Q: A phenylalanine sits on a loop right after an arginine, at a site otherwise built largely from strands. The target is a Brix domain-containing protein from Candidatus Methanosuratincola, and the design is a 75-residue minibinder.

Target: MTILLTTSLRPSQRTRTLCNDLAACCAAFSTFTRGKTSLPYLFEYARSKNSSKLWLVHSRFGGPSLIECYKTGDPRPVASLLIKRVQLIRELAVRSPTSTRHRPLVLPAPEREDLIPLYECLKQMLGEHASPNSGAKATELRLEFSHGAPEIFFIDSVSKLPCGPSIYLRSFRCGL

Starting binder: MIHFFDVNDEEDLKFMAAYLKEDFKELKKRGKIEAEIEGMSFKDIIKILIEAYEKSGDAESLEYAEFLKELLKKL

Modelled complex:
Amino acid sequence: MTILLTTSLRPSQRTRTLCNDLAACCAAFSTFTRGKTSLPYLFEYARSKNSSKLWLVHSRFGGPSLIECYKTGDPRPVASLLIKRVQLIRELAVRSPTSTRHRPLVLPAPEREDLIPLYECLKQMLGEHASPNSGAKATELRLEFSHGAPEIFFIDSVSKLPCGPSIYLRSFRCGL
Amino acid sequence: MIHFFDVNDEEDLKFMAAYLKEDFKELKKRGKIEAEIEGMSFKDIIKILIEAYEKSGDAESLEYAEFLKELLKKL
């Protein structure tokens, strides 16, 4: 089962690329081209694919601005990530030499206590993909503070090098 | 754009305020807003954003301005 990943209407190219980069770095995401489809249609489509979560990436000012996570069928987001900026895979200075597209995603618990609120938010957003460790080759979703902002990034568990986009957050909200 | 927003939910209000303040800062940086954000109420920020997006005139900006007008009515 995958998380259905799509965009707002009329997304920027950088927003489309962010979605593709997320799907390219792990098996957790499946992209869907939004076109002119409504949110109710997206829920019906997600249900037909047995996806319990829908991530909707919005664009503003030529780039991705907001990720909303929905539980399939519920029009109120269970979490929202306000994006400060992103670093796309093509923009990484150093990256894993191996494709991680087919690897499971894991969410290791952070060591820093001040990242726990974001970690809990991501557990809700990822659902069944929020396993802390698989013991196998995986894509690790890691959390860090970088230049005073929370950062979400992806590490190949084998090479220990980045394998997906970096997403820097301005703020986030989760729960109910 | 946020698809669902409850004006009676304090966390939704806080998140929306953060989101709109970033729009304001970006539009000011681009020369589309001259006003200073300091001391403005949430409603004042929305009103200024509506004017800026209507002045821009493209379809996306006009849709956003209409969303903000509806939000303002609920506040």

What kind of evidence is there?

A: All structures and binding outcomes here are computed, and none is backed by experiment.

Q: Does predicted binding rise after Y64H, in the binder's third helix?

A: Yes, it rises. The starting design has no reliable placement, whereas His64 packs against the target's Arg60 and hydrogen-bonds to it. The smaller ring, with a nitrogen that can accept a hydrogen bond, may suit that arginine better. This variant becomes the baseline.

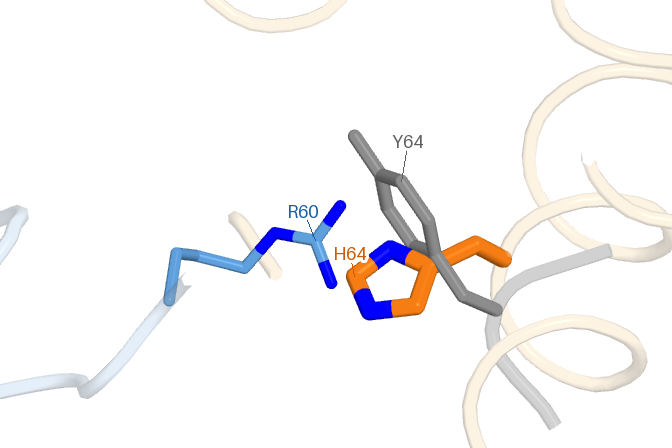
Y64H beside target Arg60, with the old side chain gray, the new one orange and target residues blue. Only one of the repeated predictions is pictured each time, with dashes for its possible hydrogen bonds; the text counts only contacts that most of the models share.

Q: Does E22V, in the first helix, impair predicted binding?

A: Yes, severely. Glu22 lies against the target's Arg170 in a salt bridge. Valine is short and uncharged, and losing that pairing may be why the model can no longer place the binder confidently.

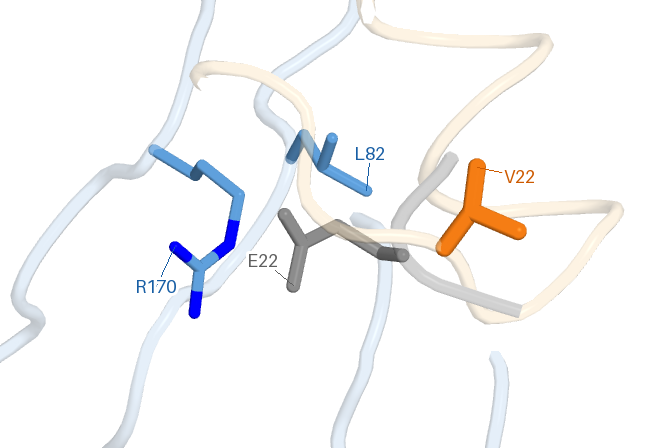
E22V laid onto the baseline pose, with target Leu82 and Arg170.

Q: If we make F15W and L27V together, both in the first helix, do we lose predicted affinity?

A: Yes, it falls sharply, and the pose becomes uncertain. In the baseline, Phe15 nestles among the target's Leu66, Ser80, Leu82, Ser171, Phe172 and Arg173, while Leu27 touches target Phe61. Tryptophan may be too bulky and valine too short, but their effects cannot be separated here.

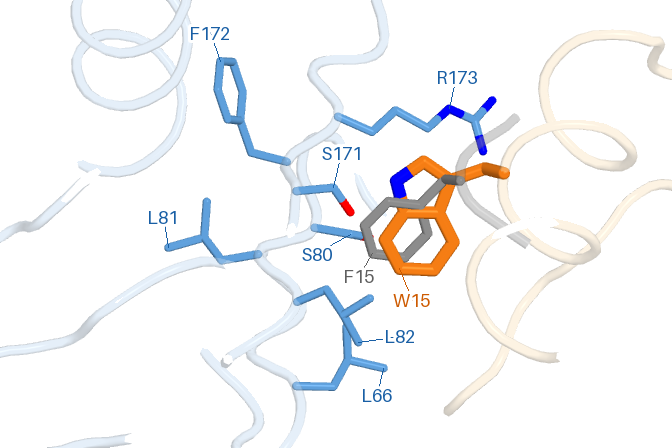
F15W with target Leu66, Ser80, Leu81, Leu82, Ser171, Phe172 and Arg173.

Q: If E11K were made, early in that helix, would binding suffer?

A: No, it is predicted to hold steady. Glu11 only grazes target Arg173, and Lys11 finds no lasting partner. Binder Asp9 loses its salt bridge to Arg173 while the backbone of binder Phe4 gains a hydrogen bond to it, perhaps an even trade. The baseline stays.

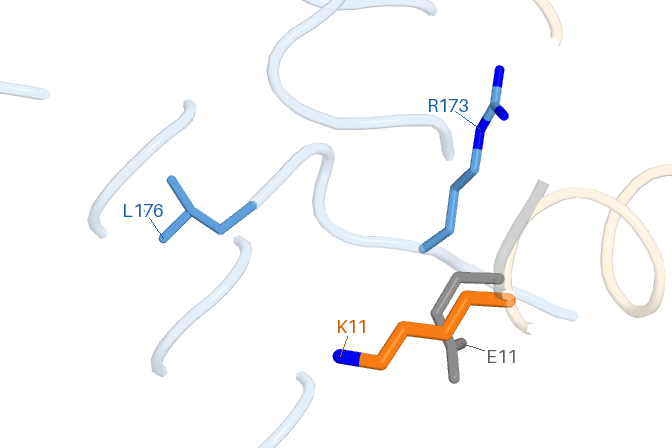
E11K with target Arg173 and Leu176.

Q: Is H3R, in the binder's opening loop, predicted to be beneficial, detrimental or neutral?

A: Neutral. His3 touches target Leu56 and hydrogen-bonds to Glu68 and Tyr70, whereas Arg3 rests on target Leu39. Binder Phe4 picks up target Pro75, and binder Glu60 loses its salt bridge to target Arg60. The loop seems to have alternative ways to settle, and the baseline is kept.

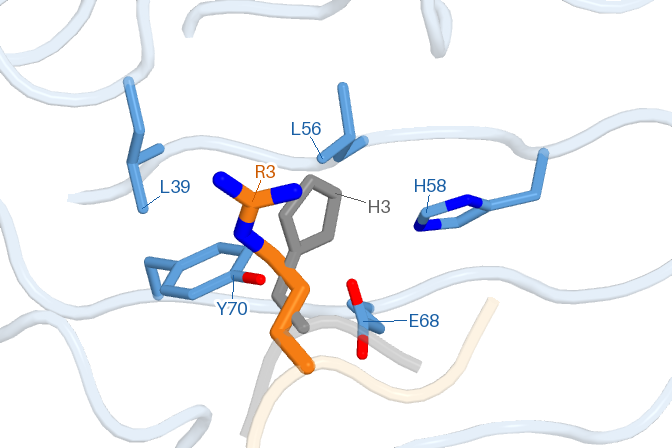
H3R with target Leu39, Leu56, His58, Glu68 and Tyr70.

Q: True or false: L27A would cost the binder some predicted binding.

A: True, binding is lost, and no dependable pose remains. Alanine probably cannot reach the ring of target Phe61 as leucine does, which suggests this hydrophobic contact matters in its own right.

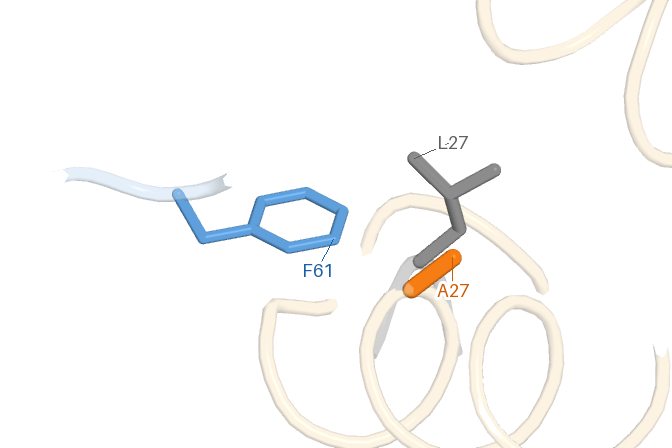
L27A with target Phe61.

Q: Does predicted binding rise after E11T?

A: No, it stays flat, and the baseline stands. Threonine brushes target Arg173 much as glutamate does. Binder Asp9 again loses its salt bridge to that arginine, at no evident cost.

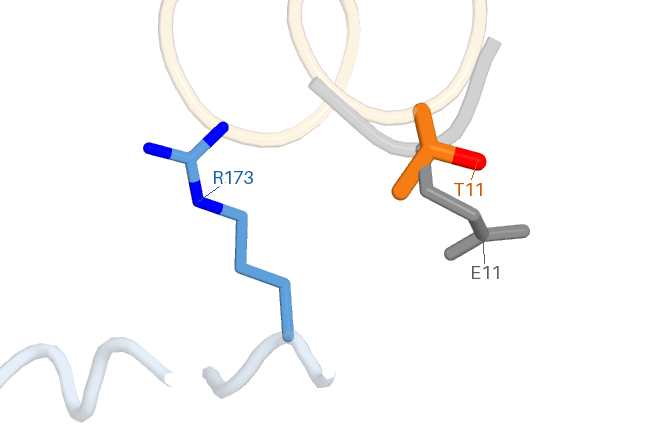
E11T with target Arg173.

Q: Does Y53K, in the second helix, impair binding?

A: No, predicted binding is left intact, though the mutation is not adopted. Tyr53 hydrogen-bonds to target Arg60, while Lys53 makes no stable contact. Binder Tyr19 and Asp23 now pack on Arg60, possibly compensating. Elsewhere, binder His3 loses hydrogen bonds to target Glu68 and Tyr70, and binder Phe4 leaves target Arg76.

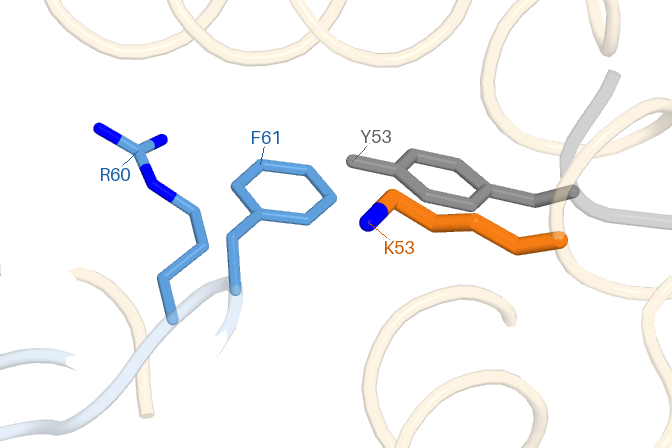
Y53K with target Arg60 and Phe61.

Q: If we make E26W, in the first helix, do we lose affinity?

A: Yes, predicted affinity falls, and the placement becomes unreliable. Glu26 lies against target Phe61, presumably using the carbon stretch of its side chain. An aromatic partner might seem attractive there, but tryptophan may be too large for the space.

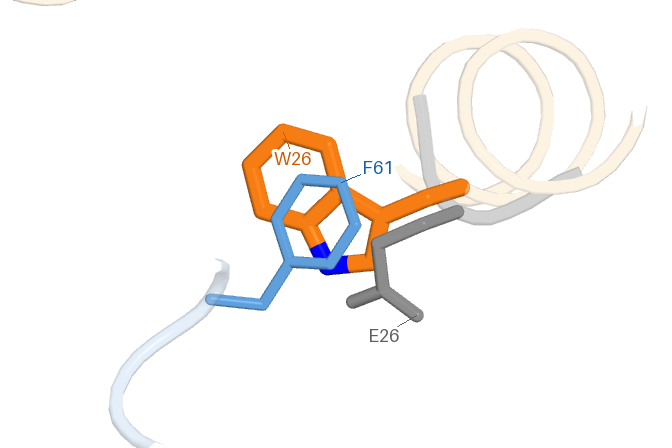
E26W with target Phe61.

Q: If M1Q were made, at the binder's tip, would binding suffer?

A: No, it is expected to hold steady. Met1 hardly meets target His58, and Gln1 hydrogen-bonds to it through the backbone. Such a bond needs no particular side chain, and the baseline keeps methionine.

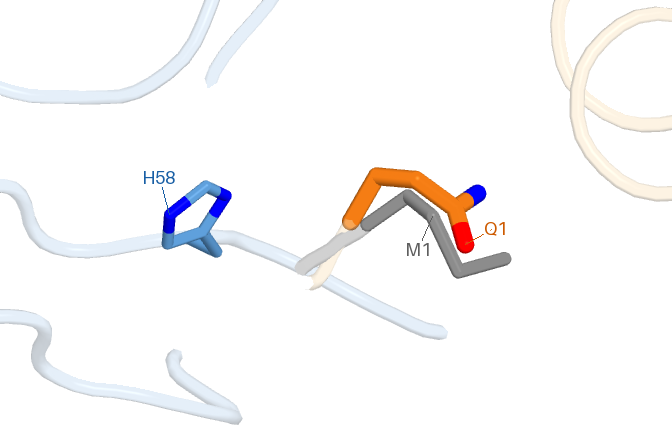
M1Q with target His58.

Q: Which label fits the prediction for F15R: beneficial, detrimental or neutral?

A: Detrimental, strongly so, with no trustworthy pose. This mutation isolates Phe15, whose ring packs into the patch around target Leu66, Leu82 and Phe172. Arginine would bring a positive charge into largely nonpolar surroundings, beside target Arg173, a likely mismatch on both grounds.

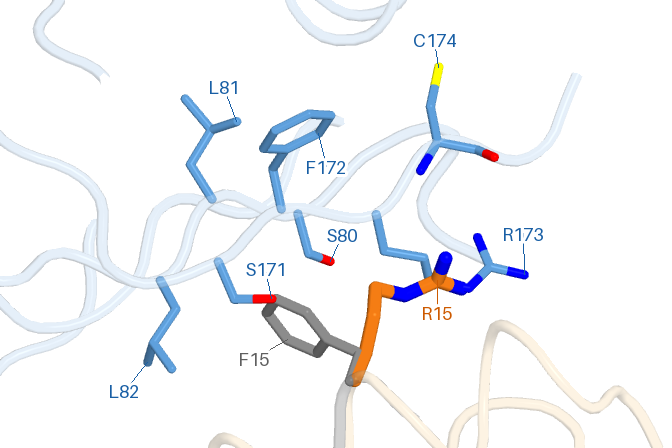
F15R laid onto the baseline pose, with target Ser80, Leu81, Leu82, Ser171, Phe172, Arg173 and Cys174.

Q: True or false: D23E, in the first helix, would cost some binding.

A: False; it gains predicted binding and becomes the baseline. Like Asp23, Glu23 forms a salt bridge with target Arg60 and packs on Phe61, while binder Tyr53 loses its hydrogen bond to Arg60. These contacts do not explain the gain, though glutamate's longer reach and greater liking for helices could help.

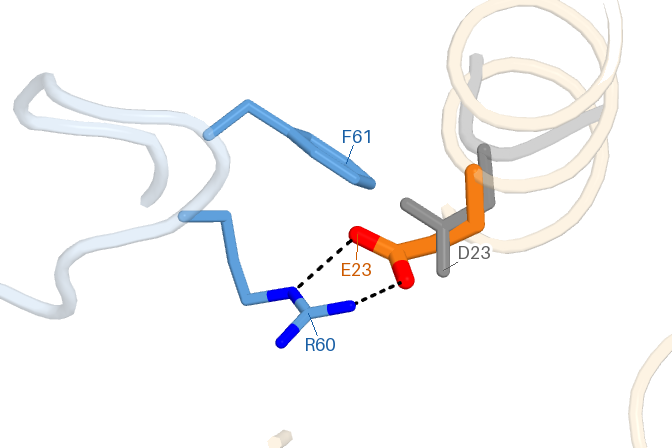
D23E with target Arg60 and Phe61.

Q: Does predicted binding rise after F15V together with E60L, in the third helix?

A: No, it falls steeply, and the model cannot settle on a pose. Valine would fill less of the patch that Phe15 covers, and leucine cannot replace the salt bridge from binder Glu60 to target Arg60. Either or both could be responsible.

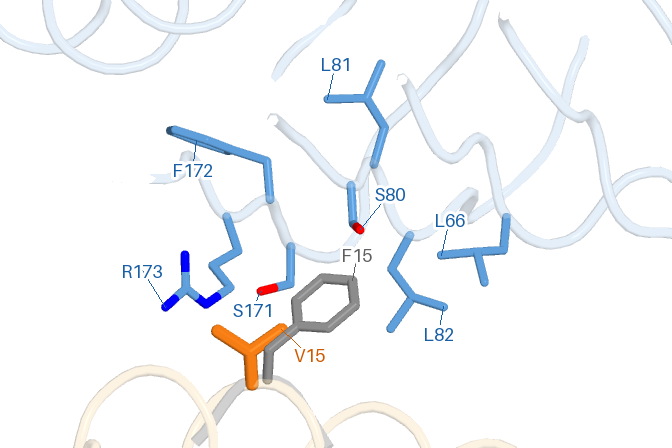
F15V laid onto the baseline pose, with target Leu66, Ser80, Leu81, Leu82, Ser171, Phe172 and Arg173.

Q: Do F4I, in the opening loop, and E63A, in the third helix, together impair binding?

A: Yes, predicted binding is badly impaired, and the docking is uncertain. Phe4 rests on target Arg76 and Pro77, and Glu63 pairs with target Arg10. The variant gives up both an aromatic ring and a charge, so neither mutation can be singled out.

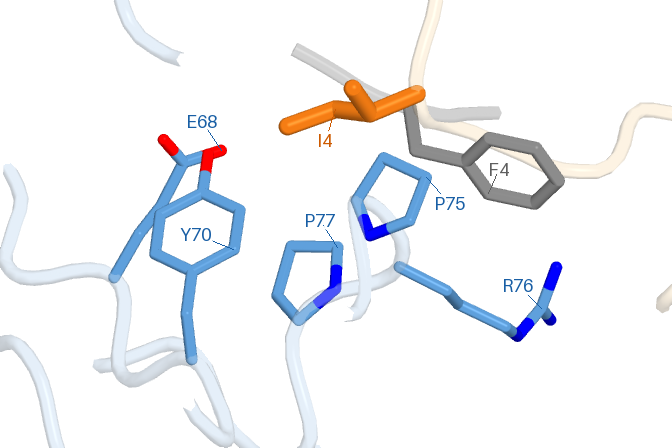
F4I laid onto the baseline pose, with target Glu68, Tyr70, Pro75, Arg76 and Pro77.

Q: If we make E11S, do we lose affinity?

A: No, predicted affinity is kept, and so is the baseline. Glu11 now packs on target Arg173, whereas serine only skims it, and binder Asp9 loses its salt bridge there. Position 11 appears tolerant.

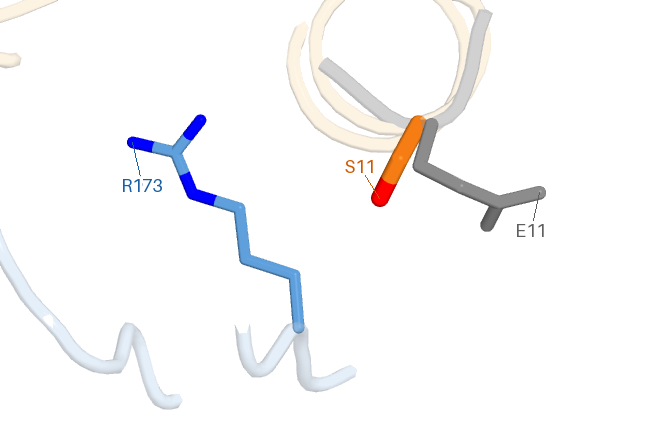
E11S with target Arg173.

Q: If F5P, in the opening loop, were made along with E11S, would binding suffer?

A: No, predicted binding would improve greatly, making this the baseline. Ser11 hydrogen-bonds to target Arg173, and neither Phe5 nor Pro5 holds a target contact. Binder Tyr53 regains its hydrogen bond to target Arg60. In the loop, His3 gains packing on target Pro77 and loses hydrogen bonds to Glu68 and Tyr70, while Phe4 leaves target Arg76. Since E11S alone is neutral, the gain seems to need proline, with or without serine's help, perhaps because it stiffens the loop.

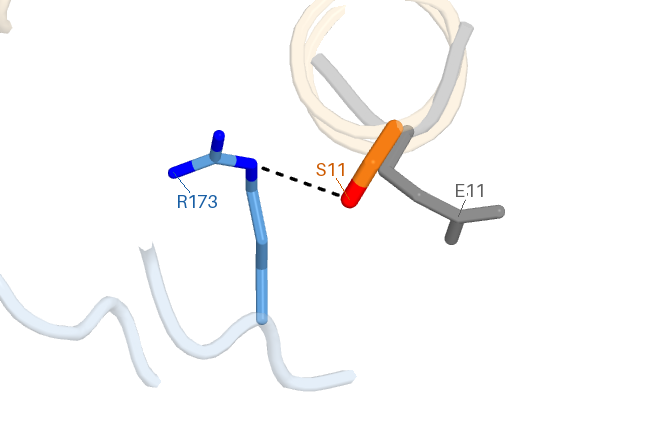
E11S, in the variant that also carries F5P, with target Arg173.

Q: Is I2W, in the same loop, predicted to be beneficial, detrimental or neutral?

A: Detrimental, by a wide margin. Ile2 packs on target His58 and Leu66, but tryptophan only brushes His58 and Glu68, and binder Tyr53 loses its bond to target Arg60. The larger ring probably cannot sit where isoleucine does.

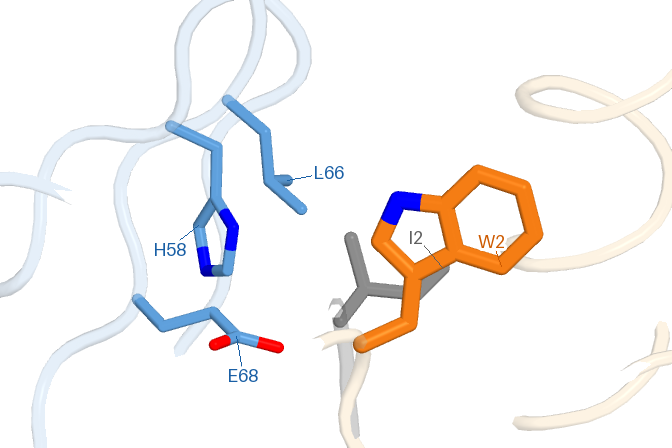
I2W with target His58, Leu66 and Glu68.

Q: Which design comes out best overall?

A: The one carrying F5P, E11S, D23E and Y64H. It is predicted to bind far better than the start, with a confidently modelled interface.

Final binder: MIHFPDVNDESDLKFMAAYLKEEFKELKKRGKIEAEIEGMSFKDIIKILIEAYEKSGDAESLEHAEFLKELLKKL

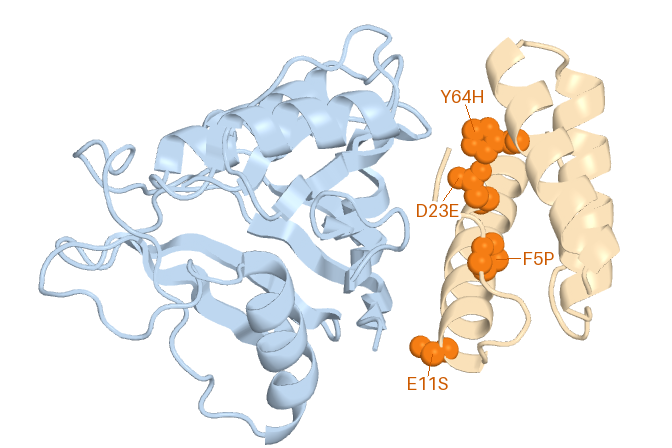
The final complex, with the target pale blue, the binder pale orange and side chains that differ from the start as orange spheres.

Q: What does this target want from a binder?

A: The predictions favor well-fitted hydrophobic side chains: Phe15 on the patch around target Leu66, Leu82 and Phe172, Ile2 against His58 and Leu66, and Leu27 on Phe61, alongside binder Glu26.

They also favor acidic and hydrogen-bonding partners for the target's arginines: Glu22 for Arg170, and Glu23 and His64 for Arg60. Binder Glu60 pairs with Arg60, Glu63 with Arg10, and Asp9 and Asp12 with Arg173, though none of these acids is tested alone. Proline at binder position 5 is favored, at least with Ser11, while positions 1, 3, 11 and 53 tolerate the changes tried.

The predictions argue against positive charge at binder position 15, losing the acid at 22, shrinking Leu27, and tryptophan at 2 or 26.